Substitutions in a minibinder against a PTS EIIA type-2 domain-containing protein

The target was a PTS EIIA type-2 domain-containing protein from Spirochaetota.

Target sequence: MGTLARMVRQECVLLDVDVSAKAEILSCLIQSLYDAGYLSDTELLRRDIMAREAQASTNIGYGCAVPHAHSAALDKSLLAIARLAHPLEADTPDGQPVNLVFLLAGPRDSAGLHLKLLSKLVRLLHDADLRQALLSAADSQAICHLLLEKDT

Starting binder sequence: GISEEAQEKLNELAQRIFEIAARGATFEEFEEEFMEFIDFVLDIFDENEDDDDEDEEAFEAIFDSALKILIVHFLNQ

This is the structural model for those sequences.
Amino acid sequence: MGTLARMVRQECVLLDVDVSAKAEILSCLIQSLYDAGYLSDTELLRRDIMAREAQASTNIGYGCAVPHAHSAALDKSLLAIARLAHPLEADTPDGQPVNLVFLLAGPRDSAGLHLKLLSKLVRLLHDADLRQALLSAADSQAICHLLLEKDT
Amino acid sequence: GISEEAQEKLNELAQRIFEIAARGATFEEFEEEFMEFIDFVLDIFDENEDDDDEDEEAFEAIFDSALKILIVHFLNQ
Repeated sequence: MGTLARMVRQECVLLDVDVSAKAEILSCLIQSLYDAGYLSDTELLRRDIMAREAQASTNIGYGCAVPHAHSAALDKSLLAIARLAHPLEADTPDGQPVNLVFLLAGPRDSAGLHLKLLSKLVRLLHDADLRQALLSAADSQAICHLLLEKDT
Repeated sequence: GISEEAQEKLNELAQRIFEIAARGATFEEFEEEFMEFIDFVLDIFDENEDDDDEDEEAFEAIFDSALKILIVHFLNQ
């Protein structure tokens, strides 16, 4: 199992997220981390993610956004995923709306791990077959299995 | 940290990314340069090695700057 697949939690993989703004998607993902017991200070994490997003958008194209932050709200690095019920219209480099949101958050003292995870995520999301499989996956478990299978 | 040779390669890759707007590159050309940087990061920072925080901050700064270039260059058209 690769490093990225170990960071994903099935209970924090949300399907059919039906909201109209990126901030609402992030709130859903943060809430899933709280509900699963991974953090208690949701406002600190939200503030850190929004501050990082304000420096440069993380809409990377191909229907994907990768919001990310270092935050003292977490004691380990975690990946939370949202598949949207309806594409989010946003400014993206290739003009495609966002369908998949990958939130990566972790403590500052794992900066090298954070960069490796971001780089692995970007590499995996470059694969069109994987992106299509994630969009077609039947449930959160299937998404987790796809990441496990592709993360070498 | 990383070797002097690796630092030179990082600087070369960063320079090529930072020059994207100046040369009128397409999104596909930007993507090629960015993915070369990504592959270099993955080669340098394997998942079993703890890395120097200073080196990691330098790579992260380049990653963030590349995202800014991606947005600024292609959304201001």

All structures and changes in binding described here are predictions of a computational model, not experimental observations.

In round 1, with Asn48 to Lys, Glu56 to Asp and Leu67 to Met made in the binder, recognition of the target was predicted to continue essentially unaltered. Met67, in helix 3, settled against target Thr58 and Ile60, which leucine had only grazed. Asp56 still met target Gly112 but lost the hydrogen bond to its backbone and the contact with Ala111, while loop residue Lys48 made no lasting contact. Gains and losses may have cancelled, and the starting design remained the running best.

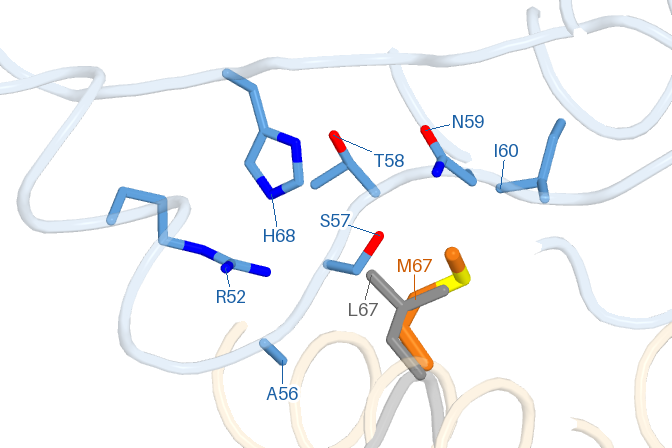
Leu67 to Met near target Thr58, Ile60 and His68, with the old side chain in gray, the new one in orange and target residues in blue. These views use one predicted model apiece and draw its polar contacts as dashes; some don't hold up in repeat predictions, and the text doesn't count them.

Round 2 combined Glu31 to Met, Phe74 to Gly and Leu75 to Ile, and what these did was greatly boost predicted binding. In helix 2, Met31 gave up the glutamate's hydrogen bonds to target Tyr62 and His126 but still lay against both rings, which may suit an uncharged side chain. Gly74 largely vacated target Pro93, which binder Ile71 now reached, and Ile75 kept target Asp91 but not Thr92. The credit could not be divided, and all three substitutions entered the running best.

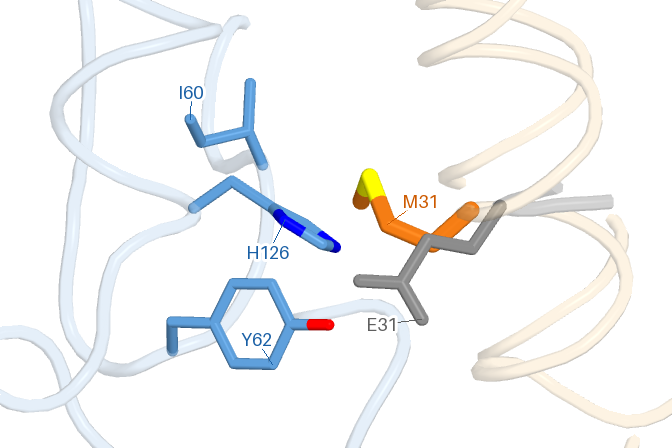
Glu31 to Met beside target Ile60, Tyr62 and His126.

For the Glu60 to Ser variant of round 3, the predicted strength of binding grew. The glutamate, in helix 3, had hydrogen bonded to target His70, whereas serine only brushed target Leu115. No new contact explained the gain, though a long, charged side chain may have cost more to accommodate there than its bond returned. Ser60 was carried forward.

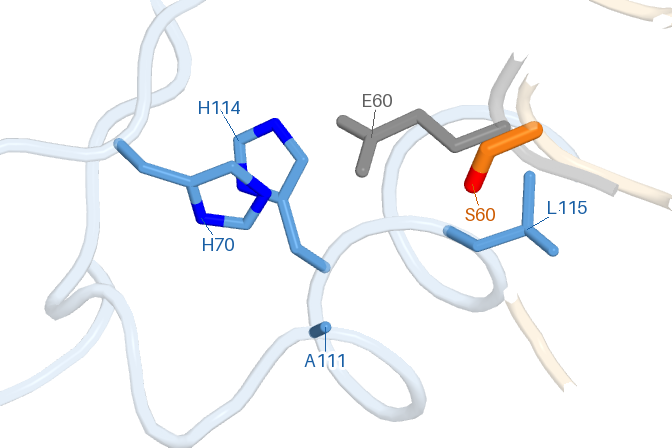
Glu60 to Ser near target His70, Ala111, His114 and Leu115.

For predicted binding, the round 4 combination of Met35 to Glu, Glu56 to Met and Ser60 to Gln was very harmful. Glu35 formed a salt bridge with target Arg123 but lost methionine's contact with His126. Met56 retreated from target Ala111 and Leu115, hardly reaching Gly112, and Gln60 stayed as marginal as serine. The binder shifted, and its Phe27 left target Gly61, Pro93 and Asp94. The new salt bridge apparently could not offset the lost packing, and the variant was discarded.

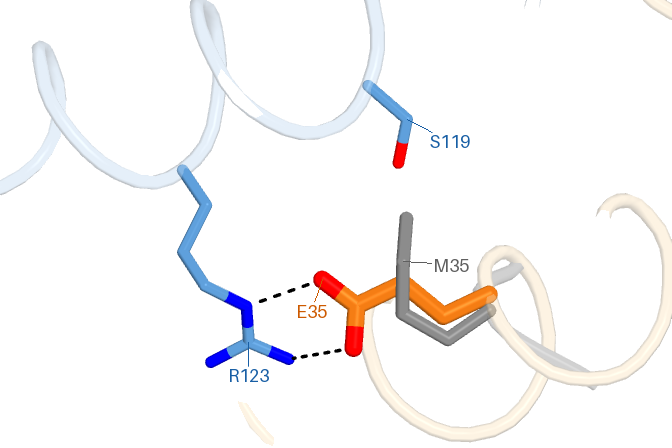
Met35 to Glu near target Ser119 and Arg123, with the old binder laid onto the new pose.

In round 5, the outcome of Val41 to Leu and Leu67 to Lys for modelled engagement of the target was a loss. Both binder position 41 and binder Phe59 lost their hold on target Leu115, suggesting that the larger leucine disturbed this hydrophobic cluster. Lys67 abandoned even the light contacts of Leu67, perhaps because its charge was better placed in solvent. Neither substitution was kept.

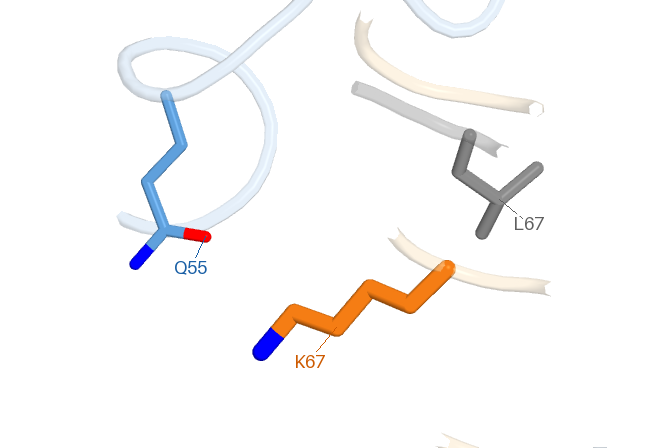
Leu67 to Lys near target Gln55, with the old binder laid onto the new pose.

Introduced in round 6, Glu56 to Ile and Leu70 to Met gave an improved predicted affinity. Ile56 covered target Ala111 and Gly112, although it no longer reached Leu115, and Met70 lay against target Ile60 and Pro93 as leucine had. Binder Met35 regained target Val122 and binder Val41 gained Ser119, while the salt bridge from binder Asp46 to target Lys116 lapsed. A branched nonpolar residue plausibly suited the alanine and glycine surface, but neither substitution was tested alone. Both joined the running best.

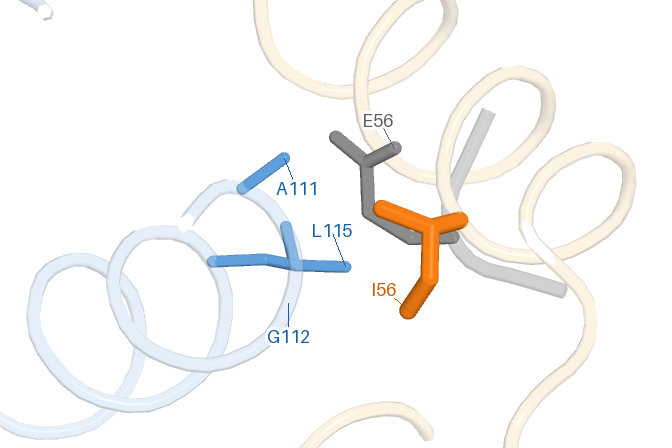
Glu56 to Ile beside target Ala111, Gly112 and Leu115.

When Ile38 to Val, Asp64 to Glu and Leu67 to Met were made in round 7, recognition was predicted to stay about level. The longer Glu64 kept the salt bridge to target Arg52 and added a hydrogen bond to His68, and Met67 rested on target Thr58 and His68. The shorter Val38 retained target Ser119 but lost Val122. The added contacts brought no net benefit, and the running best stood.

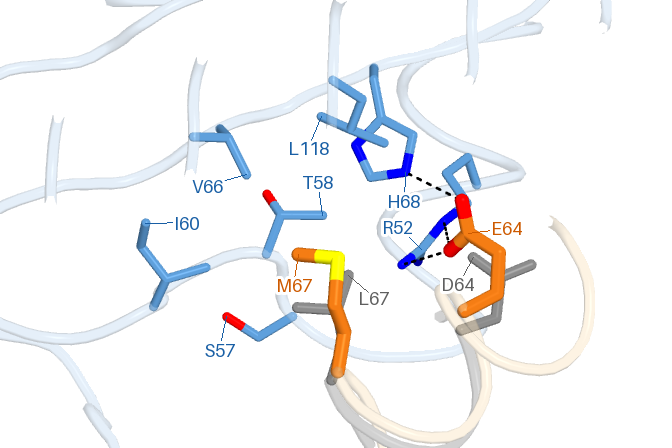
Leu67 to Met and Asp64 to Glu near target Arg52, Thr58, Ile60 and His68.

What Met35 to Ser, Ile38 to Arg and Leu42 to Asn did in round 8 was sharply reduce predicted binding. The original residues had formed a nonpolar stripe along helix 2, covering target Ser119, Lys120, Val122, Arg123 and His126. The variant could not be placed reliably, so its contacts were unknown. Making the stripe polar, with an arginine facing an already basic helix, probably removed a central part of the interface. The variant was dropped.

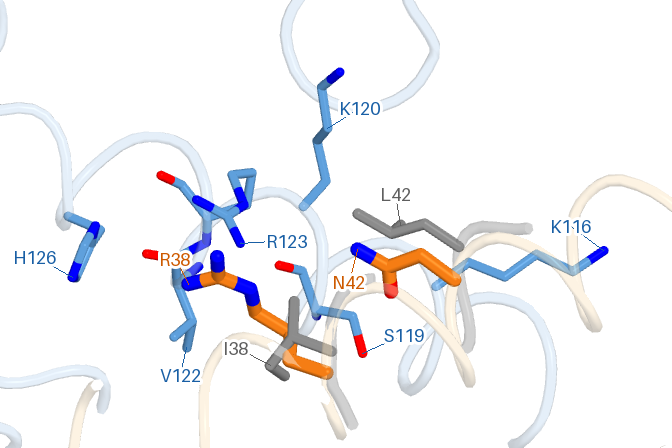
Ile38 to Arg and Leu42 to Asn near target Ser119, Lys120, Val122 and Arg123, with the variant laid onto the earlier design's pose.

For the Phe30 to Leu variant of round 9, the computed strength of binding persisted. Neither side chain at this helix 2 position held a contact with the target. Binder Phe34 replaced Met35 and Phe63 against target Val122, among other small rearrangements that apparently balanced out. Phe30 was retained.

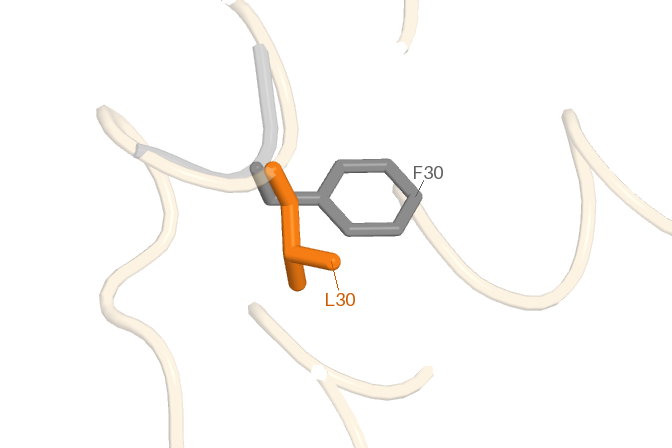
Phe30 to Leu, with no target residue close enough to be drawn.

For modelled binding in round 10, Ala22 to Asp together with Phe37 to Val was harmful. Neither position, in helices 1 and 2 respectively, engaged the target before or after, and an exchange of binder Met35 for Phe34 at target Val122 did little to explain the loss. The new charge or the missing aromatic ring may have unsettled the binder's own fold. The pair was not adopted.

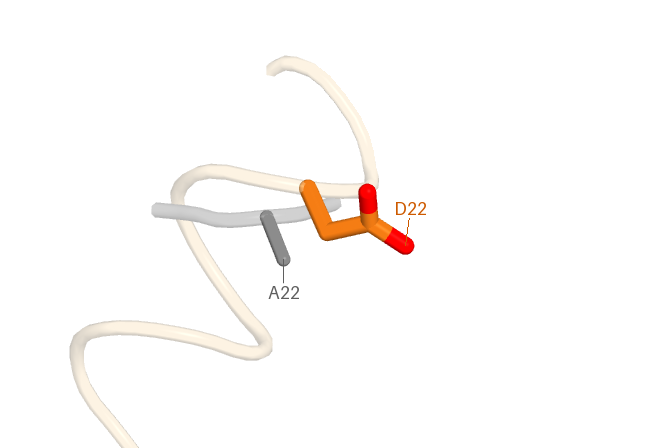
Ala22 to Asp, with no target residue within drawing distance.

The predicted outcome of Phe59 to Leu and Asp64 to Glu in round 11 was no appreciable change. Leu59 took over the phenylalanine's contact with target Leu115, suggesting that an aromatic ring was not essential there. Glu64 again paired with target Arg52 and hydrogen bonded to His68, without evident advantage. The running best was unchanged.

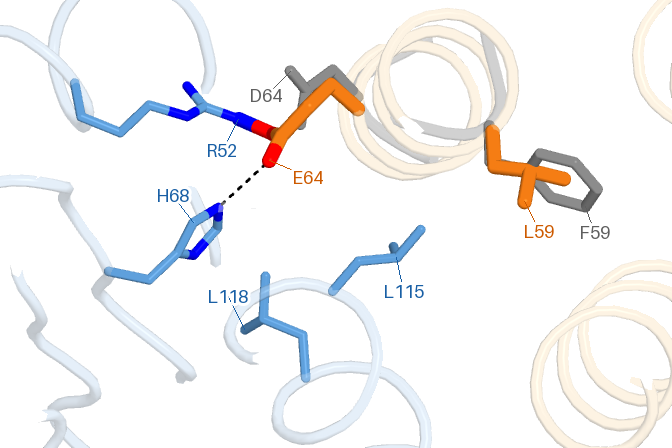
Asp64 to Glu and Phe59 to Leu near target Arg52, His68, Leu115 and Leu118.

Introduced in round 12, Met31 to Leu, Leu42 to Gly and Phe63 to Ile gave a severely compromised predicted affinity, and the model found no dependable binding arrangement. Previously, Met31 had lain against target Tyr62, Leu42 against Ser119, Lys120 and Arg123, and Phe63 across Leu115, Leu118 and Val122. Removing the side chain at 42 and shrinking that at 63 probably hollowed out the interface, and glycine may also have weakened helix 2. Individual effects could not be separated, and none of the substitutions was kept.

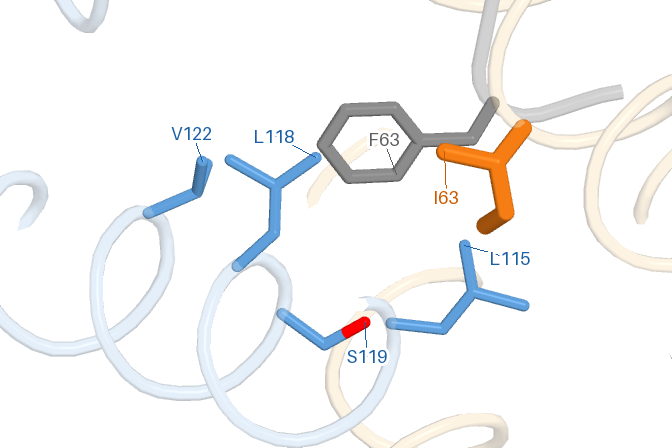
Phe63 to Ile near target Leu115, Leu118, Ser119 and Val122.

With Leu67 to Thr and Ile75 to Ser made in round 13, recognition was expected to deteriorate. Thr67 only skimmed target Ala56 and Ser57, no longer reaching Thr58, Ile60 or His68. Ser75 released target Asp91, although binder Ile71 picked it up, and binder Phe63 lost target Leu115. Smaller polar residues seemingly left helix 3 less well seated, and the variant was set aside.

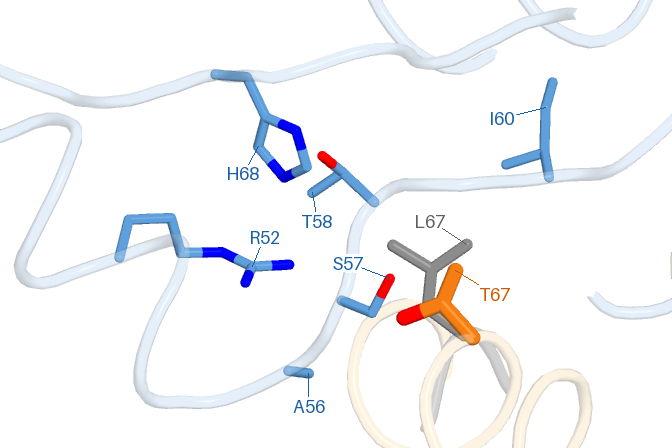
Leu67 to Thr near target Ala56, Ser57, Thr58, Ile60 and His68.

What Ala58 to Glu did in round 14 was leave predicted binding much as it was. This helix 3 position had no persistent contact with the target in either form, so the added charge presumably faced solvent. Ala58 stayed in the running best.

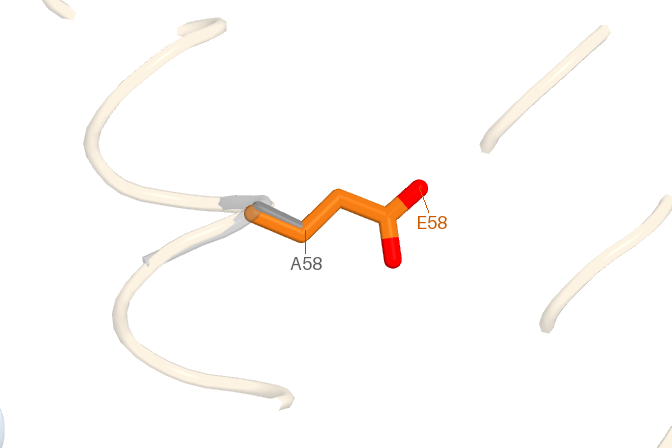
Ala58 to Glu, with no target residue near enough to be shown.

For the round 15 variant, Asp64 to Glu with Leu67 to Met, the modelled strength of binding held roughly steady. Glu64 added target His68 to the Arg52 salt bridge, and Met67 sat more fully against target Thr58, Ile60 and His68. However, binder Met35 and Ile38 lost target Val122, and binder Val41 lost Ser119. Closer contact along helix 3 may have come at the expense of helix 2, and the pair was not carried forward.

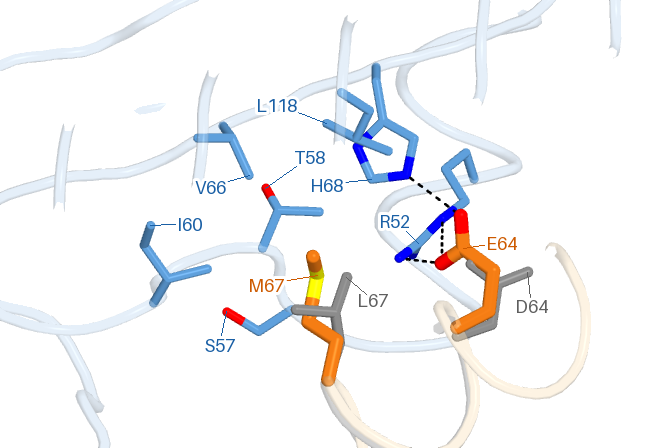
Leu67 to Met and Asp64 to Glu beside target Arg52, Thr58, Ile60 and His68.

For computed binding in round 16, Phe45 to Ile with Leu67 to Ala was detrimental. Ile45 kept target Lys116, including the backbone hydrogen bond, but exchanged Leu115 for Gly112. Ala67 retained only a faint contact with target Ser57. Either reduction in nonpolar bulk could have accounted for the loss, and both were rejected.

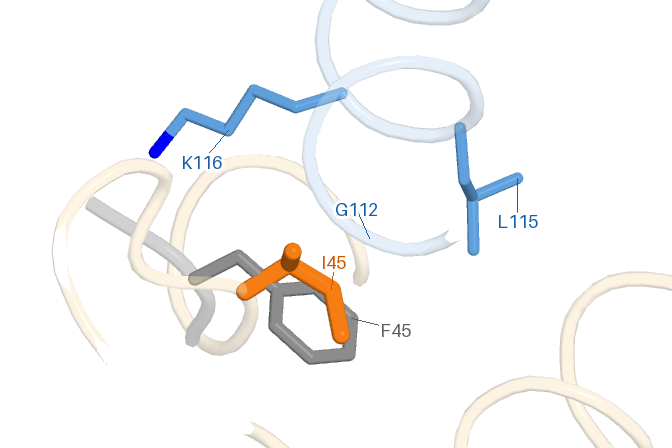
Phe45 to Ile beside target Gly112, Leu115 and Lys116.

The best design overall was that of round 6, which carried Glu31 to Met, Glu56 to Ile, Glu60 to Ser, Leu70 to Met, Phe74 to Gly and Leu75 to Ile. It was predicted to bind far better than the starting design, through a confidently modelled interface.

Final binder sequence: GISEEAQEKLNELAQRIFEIAARGATFEEFMEEFMEFIDFVLDIFDENEDDDDEDIEAFSAIFDSALKIMIVHGINQ

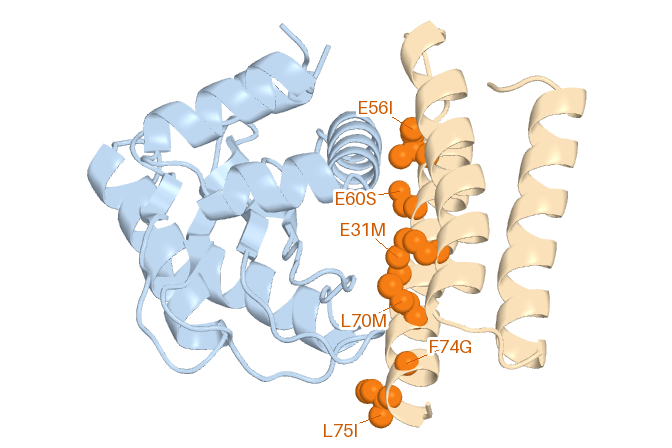
The whole final complex, with the target in pale blue, the binder in pale orange and side chains that differ from the start as orange spheres.

Overall, the predictions favored a broad nonpolar face against the target helix running from Ala111 to His126. Binder Met35, Ile38 and Leu42 covered the stretch from Ser119 to His126, while Val41, Phe45, Phe59 and Phe63 gathered around target Leu115, with leucine tolerated at 59. Against the target's loops, binder Phe27 and Met31 met Tyr62, Phe27, Met70 and Ile71 surrounded Pro93, and Ile75 reached Asp91. Acidic side chains at binder positions 39 and 64 paired with target Arg123 and Arg52.

The favored designs replaced glutamates with methionine at binder position 31, isoleucine at 56 and serine at 60, although only the serine was tested alone. Position 67 fared best with leucine or methionine, as every variant with lysine, threonine or alanine there lost ground, always alongside another substitution. The predictions argued against making positions 35, 38 and 42 polar, against combinations that shrank Leu42, Phe45 or Phe63, and against assuming that an extra hydrogen bond or salt bridge would help, or that residues away from the interface could be changed freely.